Mutating a minibinder against a PemK/MazF family toxin

The target is a type II toxin-antitoxin system PemK/MazF family toxin from Hyphomicrobiales: MAITFTPRRGAILMCDFGPDPLDPRTFPLRLPPVSAAPEVWKARRVIVVSVDRLNHKHGAGPGLCTVVPCSATPPATAGPWDVPFAARSYRSFTKDVWASCASLFRVSHARLDRVIAGQGYRGDFLVPDDMARVEAGIRSALGL

The starting design is a 64-residue minibinder: GLSEKERKADIRANPERLKDFKEDMASVVEFYKGNPKLIERQFKLLAAMYGFFLKDALDVIAEQ

The two are predicted to dock like this:
């Protein structure tokens, strides 16, 4: 069920990025991609990185926020934009994950849910030092 | 803004929101036991996301 609260910077949430863009039942492609890199899809843990005033609702309906997805698949060649978090470093990370800071997305609140793992909700917020690590990964990915 | 009475009435009027907050608090305490400053930080941020002042939510819970 989509969130009904305003997401805060540093929140760890679940985001549904939608179906596989290469699935012909959902996205019937005229030509199959020959060497396409994988786009982000499916439900993933995300970190909210936009400042709180950009995260507000739009009237009575869902607003937008900017997120970085996390992957449980280790990057083949890690860069400074691949920020690691060990399993159990936060309640929301049940496995080792990498925040993929090159993959910034502006998403609707309608795509967001609380992380549910095991027997309950696993909402977490990055501590300031870890948010700074993610910020550095984003800056690196953007050449800043 | 809203008075304390109005804020607490809003919390009581939305029991599912309060239930979700209580479940989050229990999970935070269990997971981060031994780190009370981290627990407090997580409580304040969670309360703010649900639209509560932490003190107001705790007062309403204590009435139960």
């Amino acid at each position: 069920m989509a969130i009904t609260f305003t997401p805060r910077r540093g929140a760890i949430l679940m985001c549904d990025f939608g179906p596989d863009p290469l699935d012909p039942r959902t996205f019937p492609l005229r030509l199959p991609p020959v060497s396409a890199a994988p786009e982000v899809w499916k439900a993933r843990r995300v970190i909210v990185v936009s400042v709180d005033r950009l995260n507000h609702k739009h009237g009575a309906g869902p607003g937008l926020c900017t997120v970085v997805p996390c992957s449980a698949t280790p990057p083949a060649t890690a860069g400074p934009w691949d920020v690691p978090f060990a399993a159990r470093s936060y309640r929301s990370f049940t496995k080792d994950v990498w925040a993929s800071c090159a993959s910034l997305f502006r998403v609707s609140h309608a795509r967001l849910d609380r992380v549910i793992a095991g027997q309950g909700y696993r909402g977490d917020f990055l501590v300031p030092d870890d948010m700074a690590r993610v910020e550095a990964g984003i800056r690196s990915a953007l050449g800043l | 803004g809203l008075s304390e009475k109005e804020r607490k009435a809003d919390i009581r009027a939305n029991p599912e929101r309060l239930k979700d907050f209580k479940e989050d608090m229990a999970s935070v305490v269990e997971f981060y036991k031994g780190n009370p400053k981290l627990i407090e930080r997580q409580f304040k941020l969670l309360a703010a996301m649900y639209g509560f002042f932490l003190k107001d939510a705790l007062d309403v819970i204590a009435e139960q």

The site consists of target loops carrying F5, R8, R9, R88 to R91, R114 and Y121 to V127, a mixture of arginines with aromatic and aliphatic side chains. All structures and binding effects described here are computed, not measured. Each candidate mutates the incumbent, the best binder so far, and is compared with it.

The first candidate, L38M+L45R in helix 3, is predicted to bind far more tightly and becomes the incumbent. The starting design has no reliable placement on the target. Now M38 rests against target V127, while R45 lies on target F125 and hydrogen-bonds to the backbone of target R9. Either mutation, or both, may account for the gain.

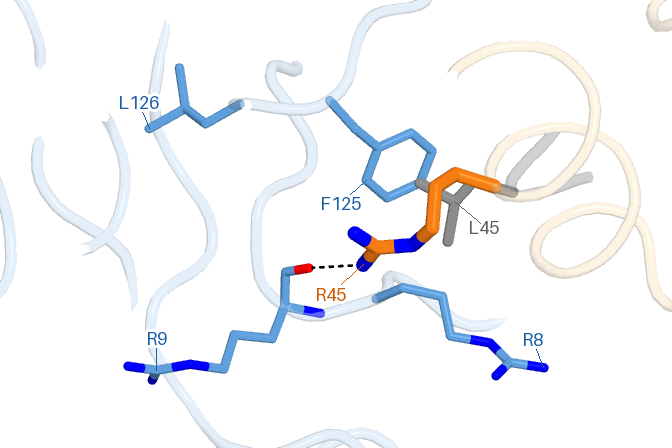
L45R near target R8, R9 and F125, with the old side chain in gray, the new in orange and target residues in blue. Throughout, dashed lines are the polar contacts of just the one model drawn; the discussion ignores those that don't recur across predictions.

R45A is expected to hurt. Alanine still touches target F125, and binder A48 gains a contact with target R8, but the bond to the R9 backbone disappears. Arginine's long reach and hydrogen-bonding tip therefore seem useful, and it stays.

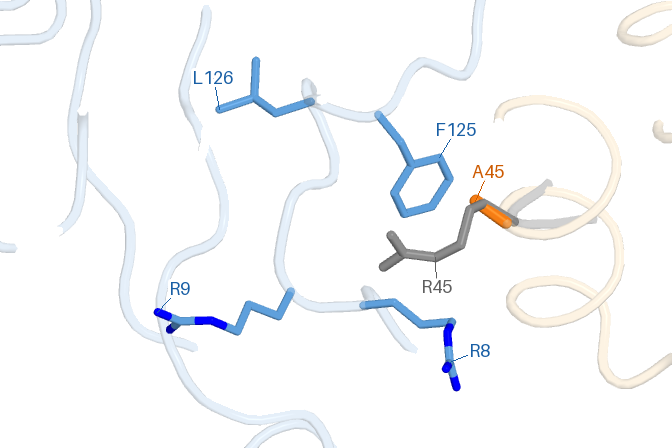
R45A beside target R8, R9 and F125.

With F31Q in helix 2, predicted binding is far weaker. The incumbent's F31 sits against target R88, Y90 and R91, whereas the variant cannot be placed with confidence. A flat ring plausibly suits these tyrosine and arginine surfaces better than a polar amide.

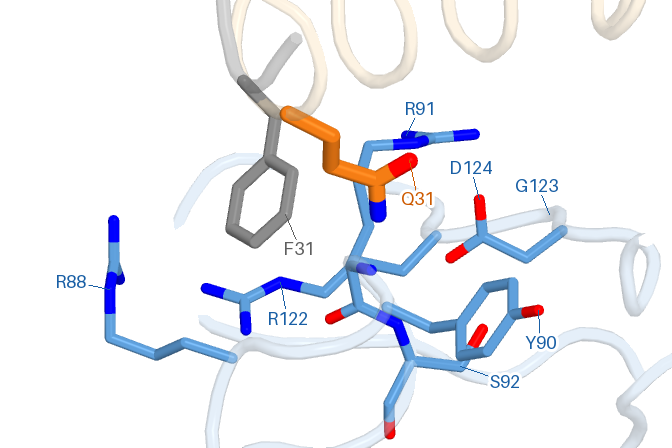
F31Q laid onto the incumbent's pose, near target R88, Y90 and R91.

L46K is expected to hurt badly. This helix 3 leucine contacts target G123 and F125, and no dependable complex emerges with lysine. The likely cost is putting a charge into nonpolar packing on an already positive surface.

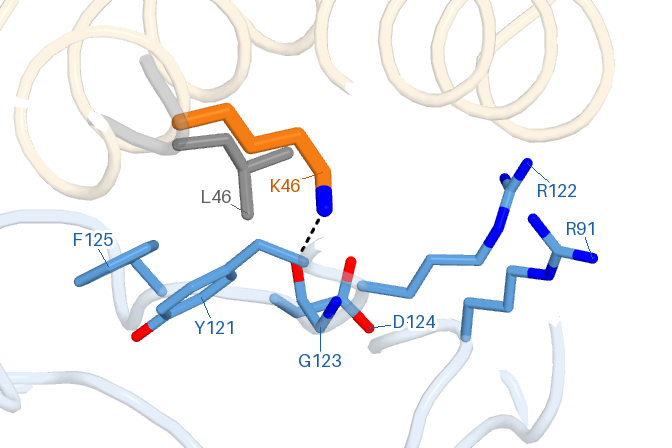
L46K near target G123, D124 and F125.

R41K+Q42E, also in helix 3, is predicted to bind much more weakly. R41 had touched target P128 and Q42 had hydrogen-bonded to the backbone of target F125; the binding mode is now uncertain. Glutamate lacks glutamine's hydrogen-bond donor, a possible cause, though the lysine may contribute.

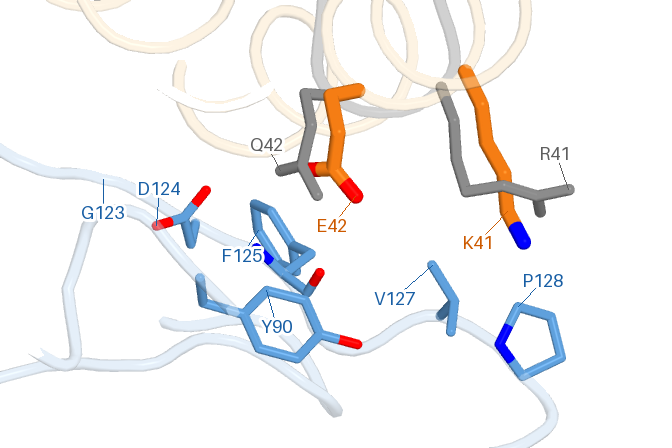
R41K+Q42E laid onto the incumbent's pose, near target D124, F125 and P128.

A large loss of binding is predicted for F31D+Y50L. The rings being replaced contact separate target patches, F31 at R88, Y90 and R91, and Y50 at F5. The variant has no convincing pose, so a negative charge offered to the arginines apparently cannot make up for removing both rings.

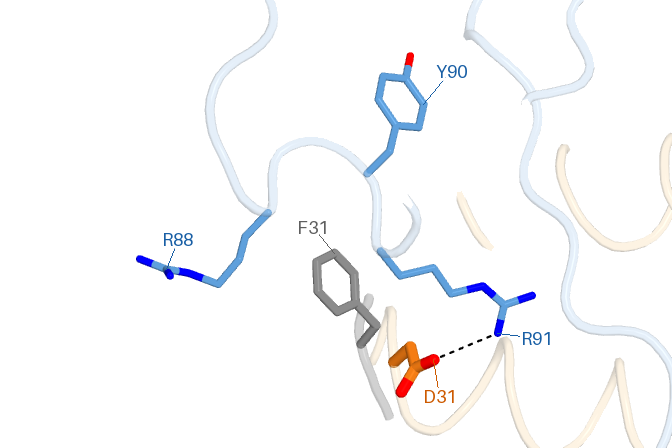
F31D beside target R88, Y90 and R91.

S27R+F31W in helix 2 is expected to hurt severely. S27 had hydrogen-bonded to target R91, which F31 also touches, and the model no longer settles on an interface. The new arginine may repel R91, or tryptophan may be too bulky for the space.

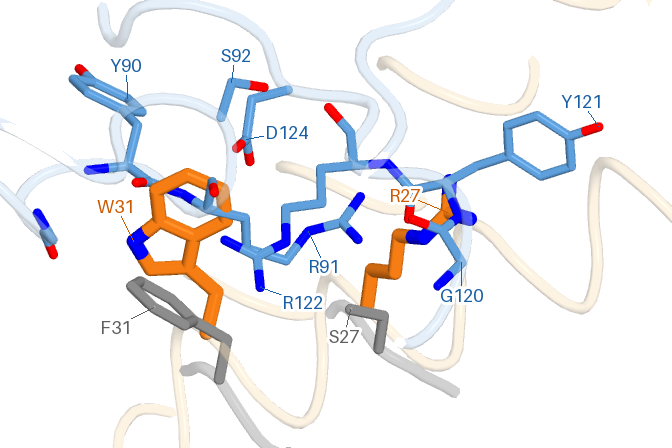
S27R+F31W laid onto the incumbent's pose, near target R88, Y90, R91 and R122.

Y32P+R45A is predicted to bind far more weakly. It removes Y32's hydrogen bonds to target D124 and the R91 backbone, along with R45's bond to target R9, and leaves no trustworthy pose. Since R45A alone is milder, proline probably adds damage, through lost contacts or by distorting helix 2.

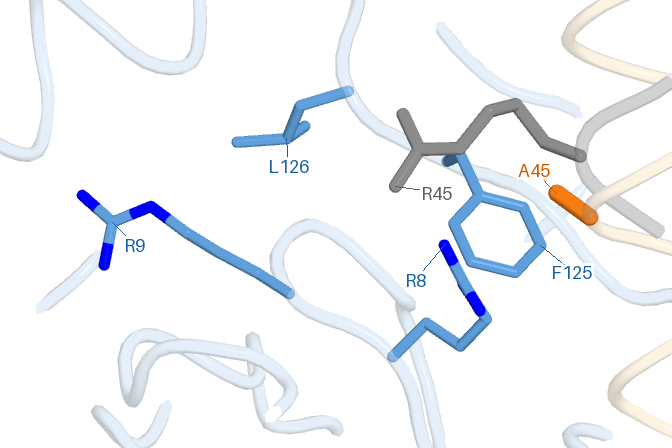
R45A with target R8, R9, F125 and L126.

K44D+R45E is expected to hurt. Position 44 makes no lasting target contact before or after. E45 keeps the contact with target F125 and forms a salt bridge with target R8, which binder A48 now touches, but the bond to target R9 is lost. As with alanine, new contacts seem not to replace that backbone bond.

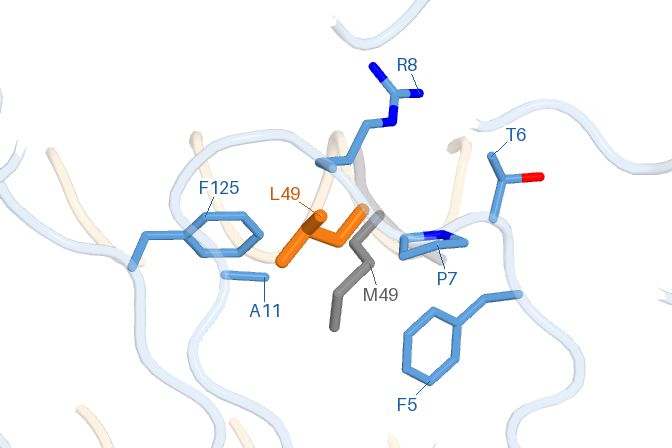
M49L laid onto the incumbent's pose, near target F5, R8 and F125.

The paired mutations K44D+R45E thus leave the incumbent unchanged, as does the candidate made just before them, F31D+M49L, which is predicted to bind far more weakly. In the incumbent, M49 of helix 3 spans target F5 and F125, and F31 lies on target R88, Y90 and R91; that variant cannot be reliably docked. Branched leucine may fit less well than methionine, but F31D could explain the whole loss.

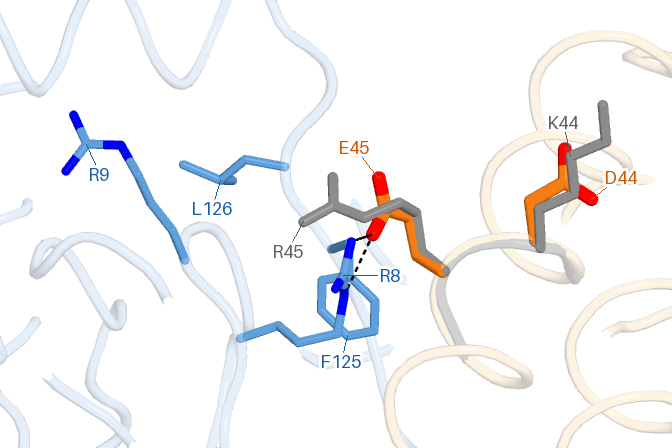
K44D+R45E near target R8, R9 and F125.

R41M+D59E is expected to help, and both mutations are carried forward. Position 41 trades its contact with target P128 for packing against F125 and V127. Binder Q42 also gains packing on target F125, and binder R17 on target F5. Position 59, in helix 4, has no steady contact in either form, so methionine's fit to the hydrophobic patch is the likelier cause, though it is not tested alone.

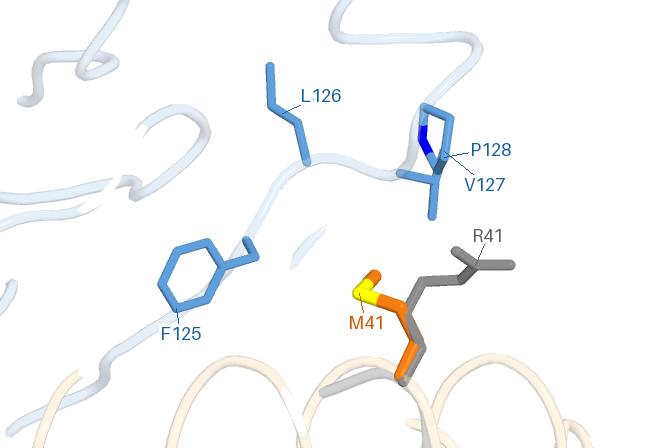
R41M beside target F125, V127 and P128.

For D20L+Q42M, the prediction is much weaker binding. D20 in helix 2 had formed a salt bridge with target R114, and Q42 a hydrogen bond to the backbone of target F125. Nonpolar replacements can reproduce neither, which may explain why no credible pose remains.

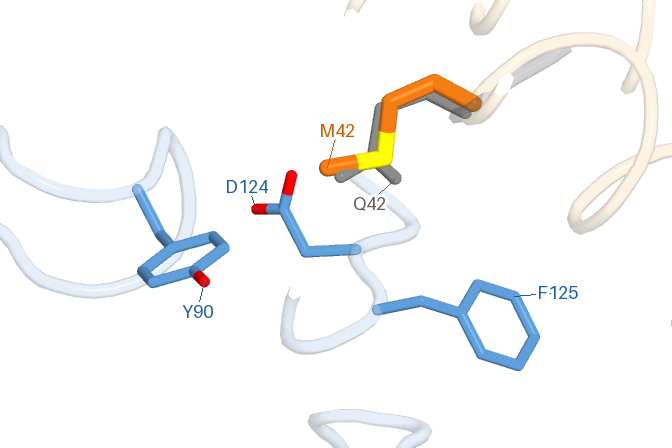
Q42M near target Y90, D124 and F125.

F53P is expected to make little difference and is not adopted. Neither residue at this loop position holds a target contact. Binder R17 loses its packing on target F5, apparently at little cost.

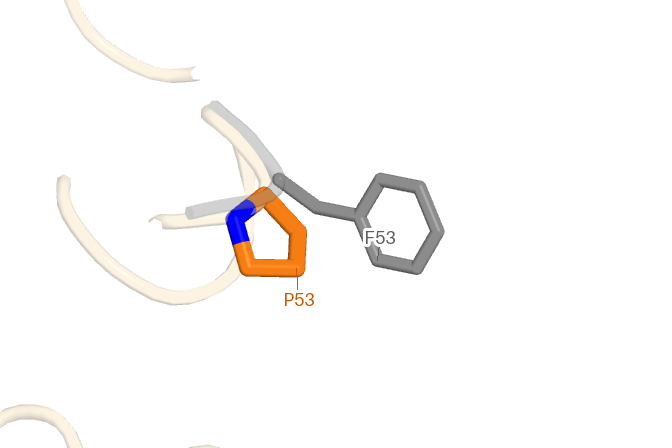
F53P, with no target residue close enough to be drawn.

R17K+Y32R in helix 2 is predicted to bind far more weakly. K17 only grazes target T4, where R17 had bonded to the backbone and also touched F5. R32 forms a salt bridge with target D124 but gives up tyrosine's contacts with Y90 and R91. Binder D24, S27 and V28 also lose contacts with target R91, and gains such as a salt bridge to it from binder E30 seem insufficient. The tyrosine may help organize this region.

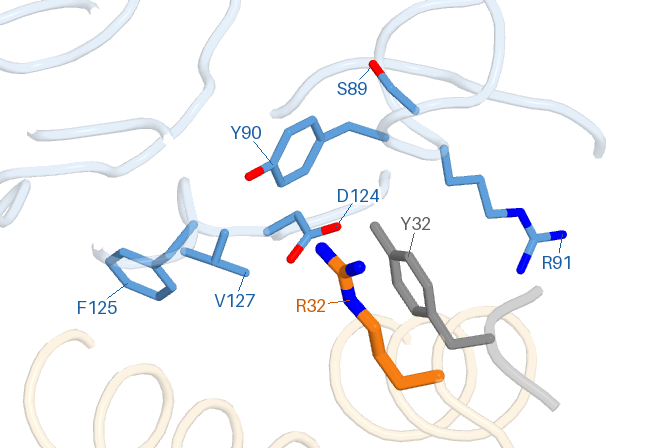
Y32R near target Y90, R91 and D124.

F31G+M49S is expected to hurt. G31 scarcely reaches target R91, and S49 keeps target F5 but loses R8 and F125. Binder R17 also leaves the target. Reduced packing is a reasonable explanation, although the contacts do not show why this pair suffers less than the other F31 variants.

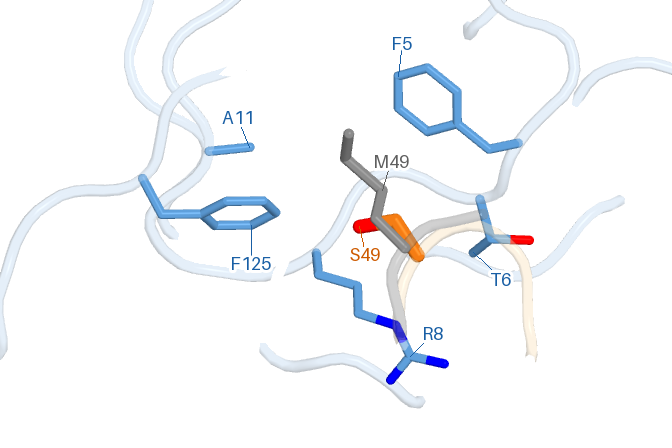
M49S near target F5, R8 and F125.

D24E in helix 2 is predicted to bind more tightly and becomes the incumbent. Aspartate had formed salt bridges with target R91 and R114 and bonded to the G123 backbone. Glutamate keeps only the R91 bridge but lies against target Y121, as binder D20 now does. Binder Q42 gains packing on target D124, while R17 loses its contacts. The extra methylene may permit a better fit around Y121 that outweighs the lost polar bonds.

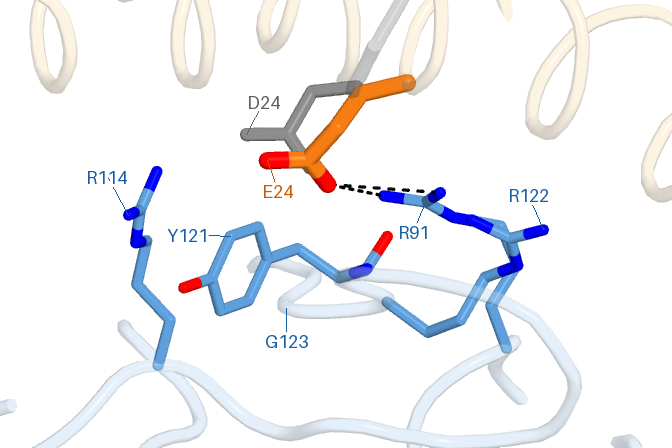
D24E among target R91, R114, Y121 and G123.

The best design overall, predicted to bind far more tightly than the start, carries D24E+L38M+R41M+L45R+D59E: GLSEKERKADIRANPERLKDFKEEMASVVEFYKGNPKMIEMQFKRLAAMYGFFLKDALEVIAEQ

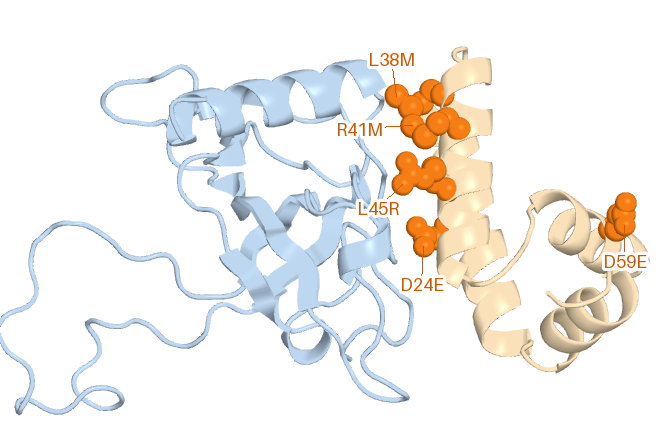
The final complex, with the target in pale blue, the binder in pale orange and side chains that differ from the start as orange spheres.

The predictions favor a binder that engages these loops with two helices. On helix 2, they favor acidic D20 and E24 facing target R114 and R91 and resting on Y121, a small polar S27, and aromatic F31 and Y32 around target R91, with Y32 also bonding to target D124. On helix 3, they favor nonpolar M38, M41, L46 and M49 over target V127, F125 and F5, while Q42 and R45 hydrogen-bond to the target backbone. Several of these preferences rest only on paired mutations. The changes to avoid are replacing either helix 2 ring, putting lysine at position 46, and exchanging a backbone hydrogen bond for a salt bridge simply because the charges match.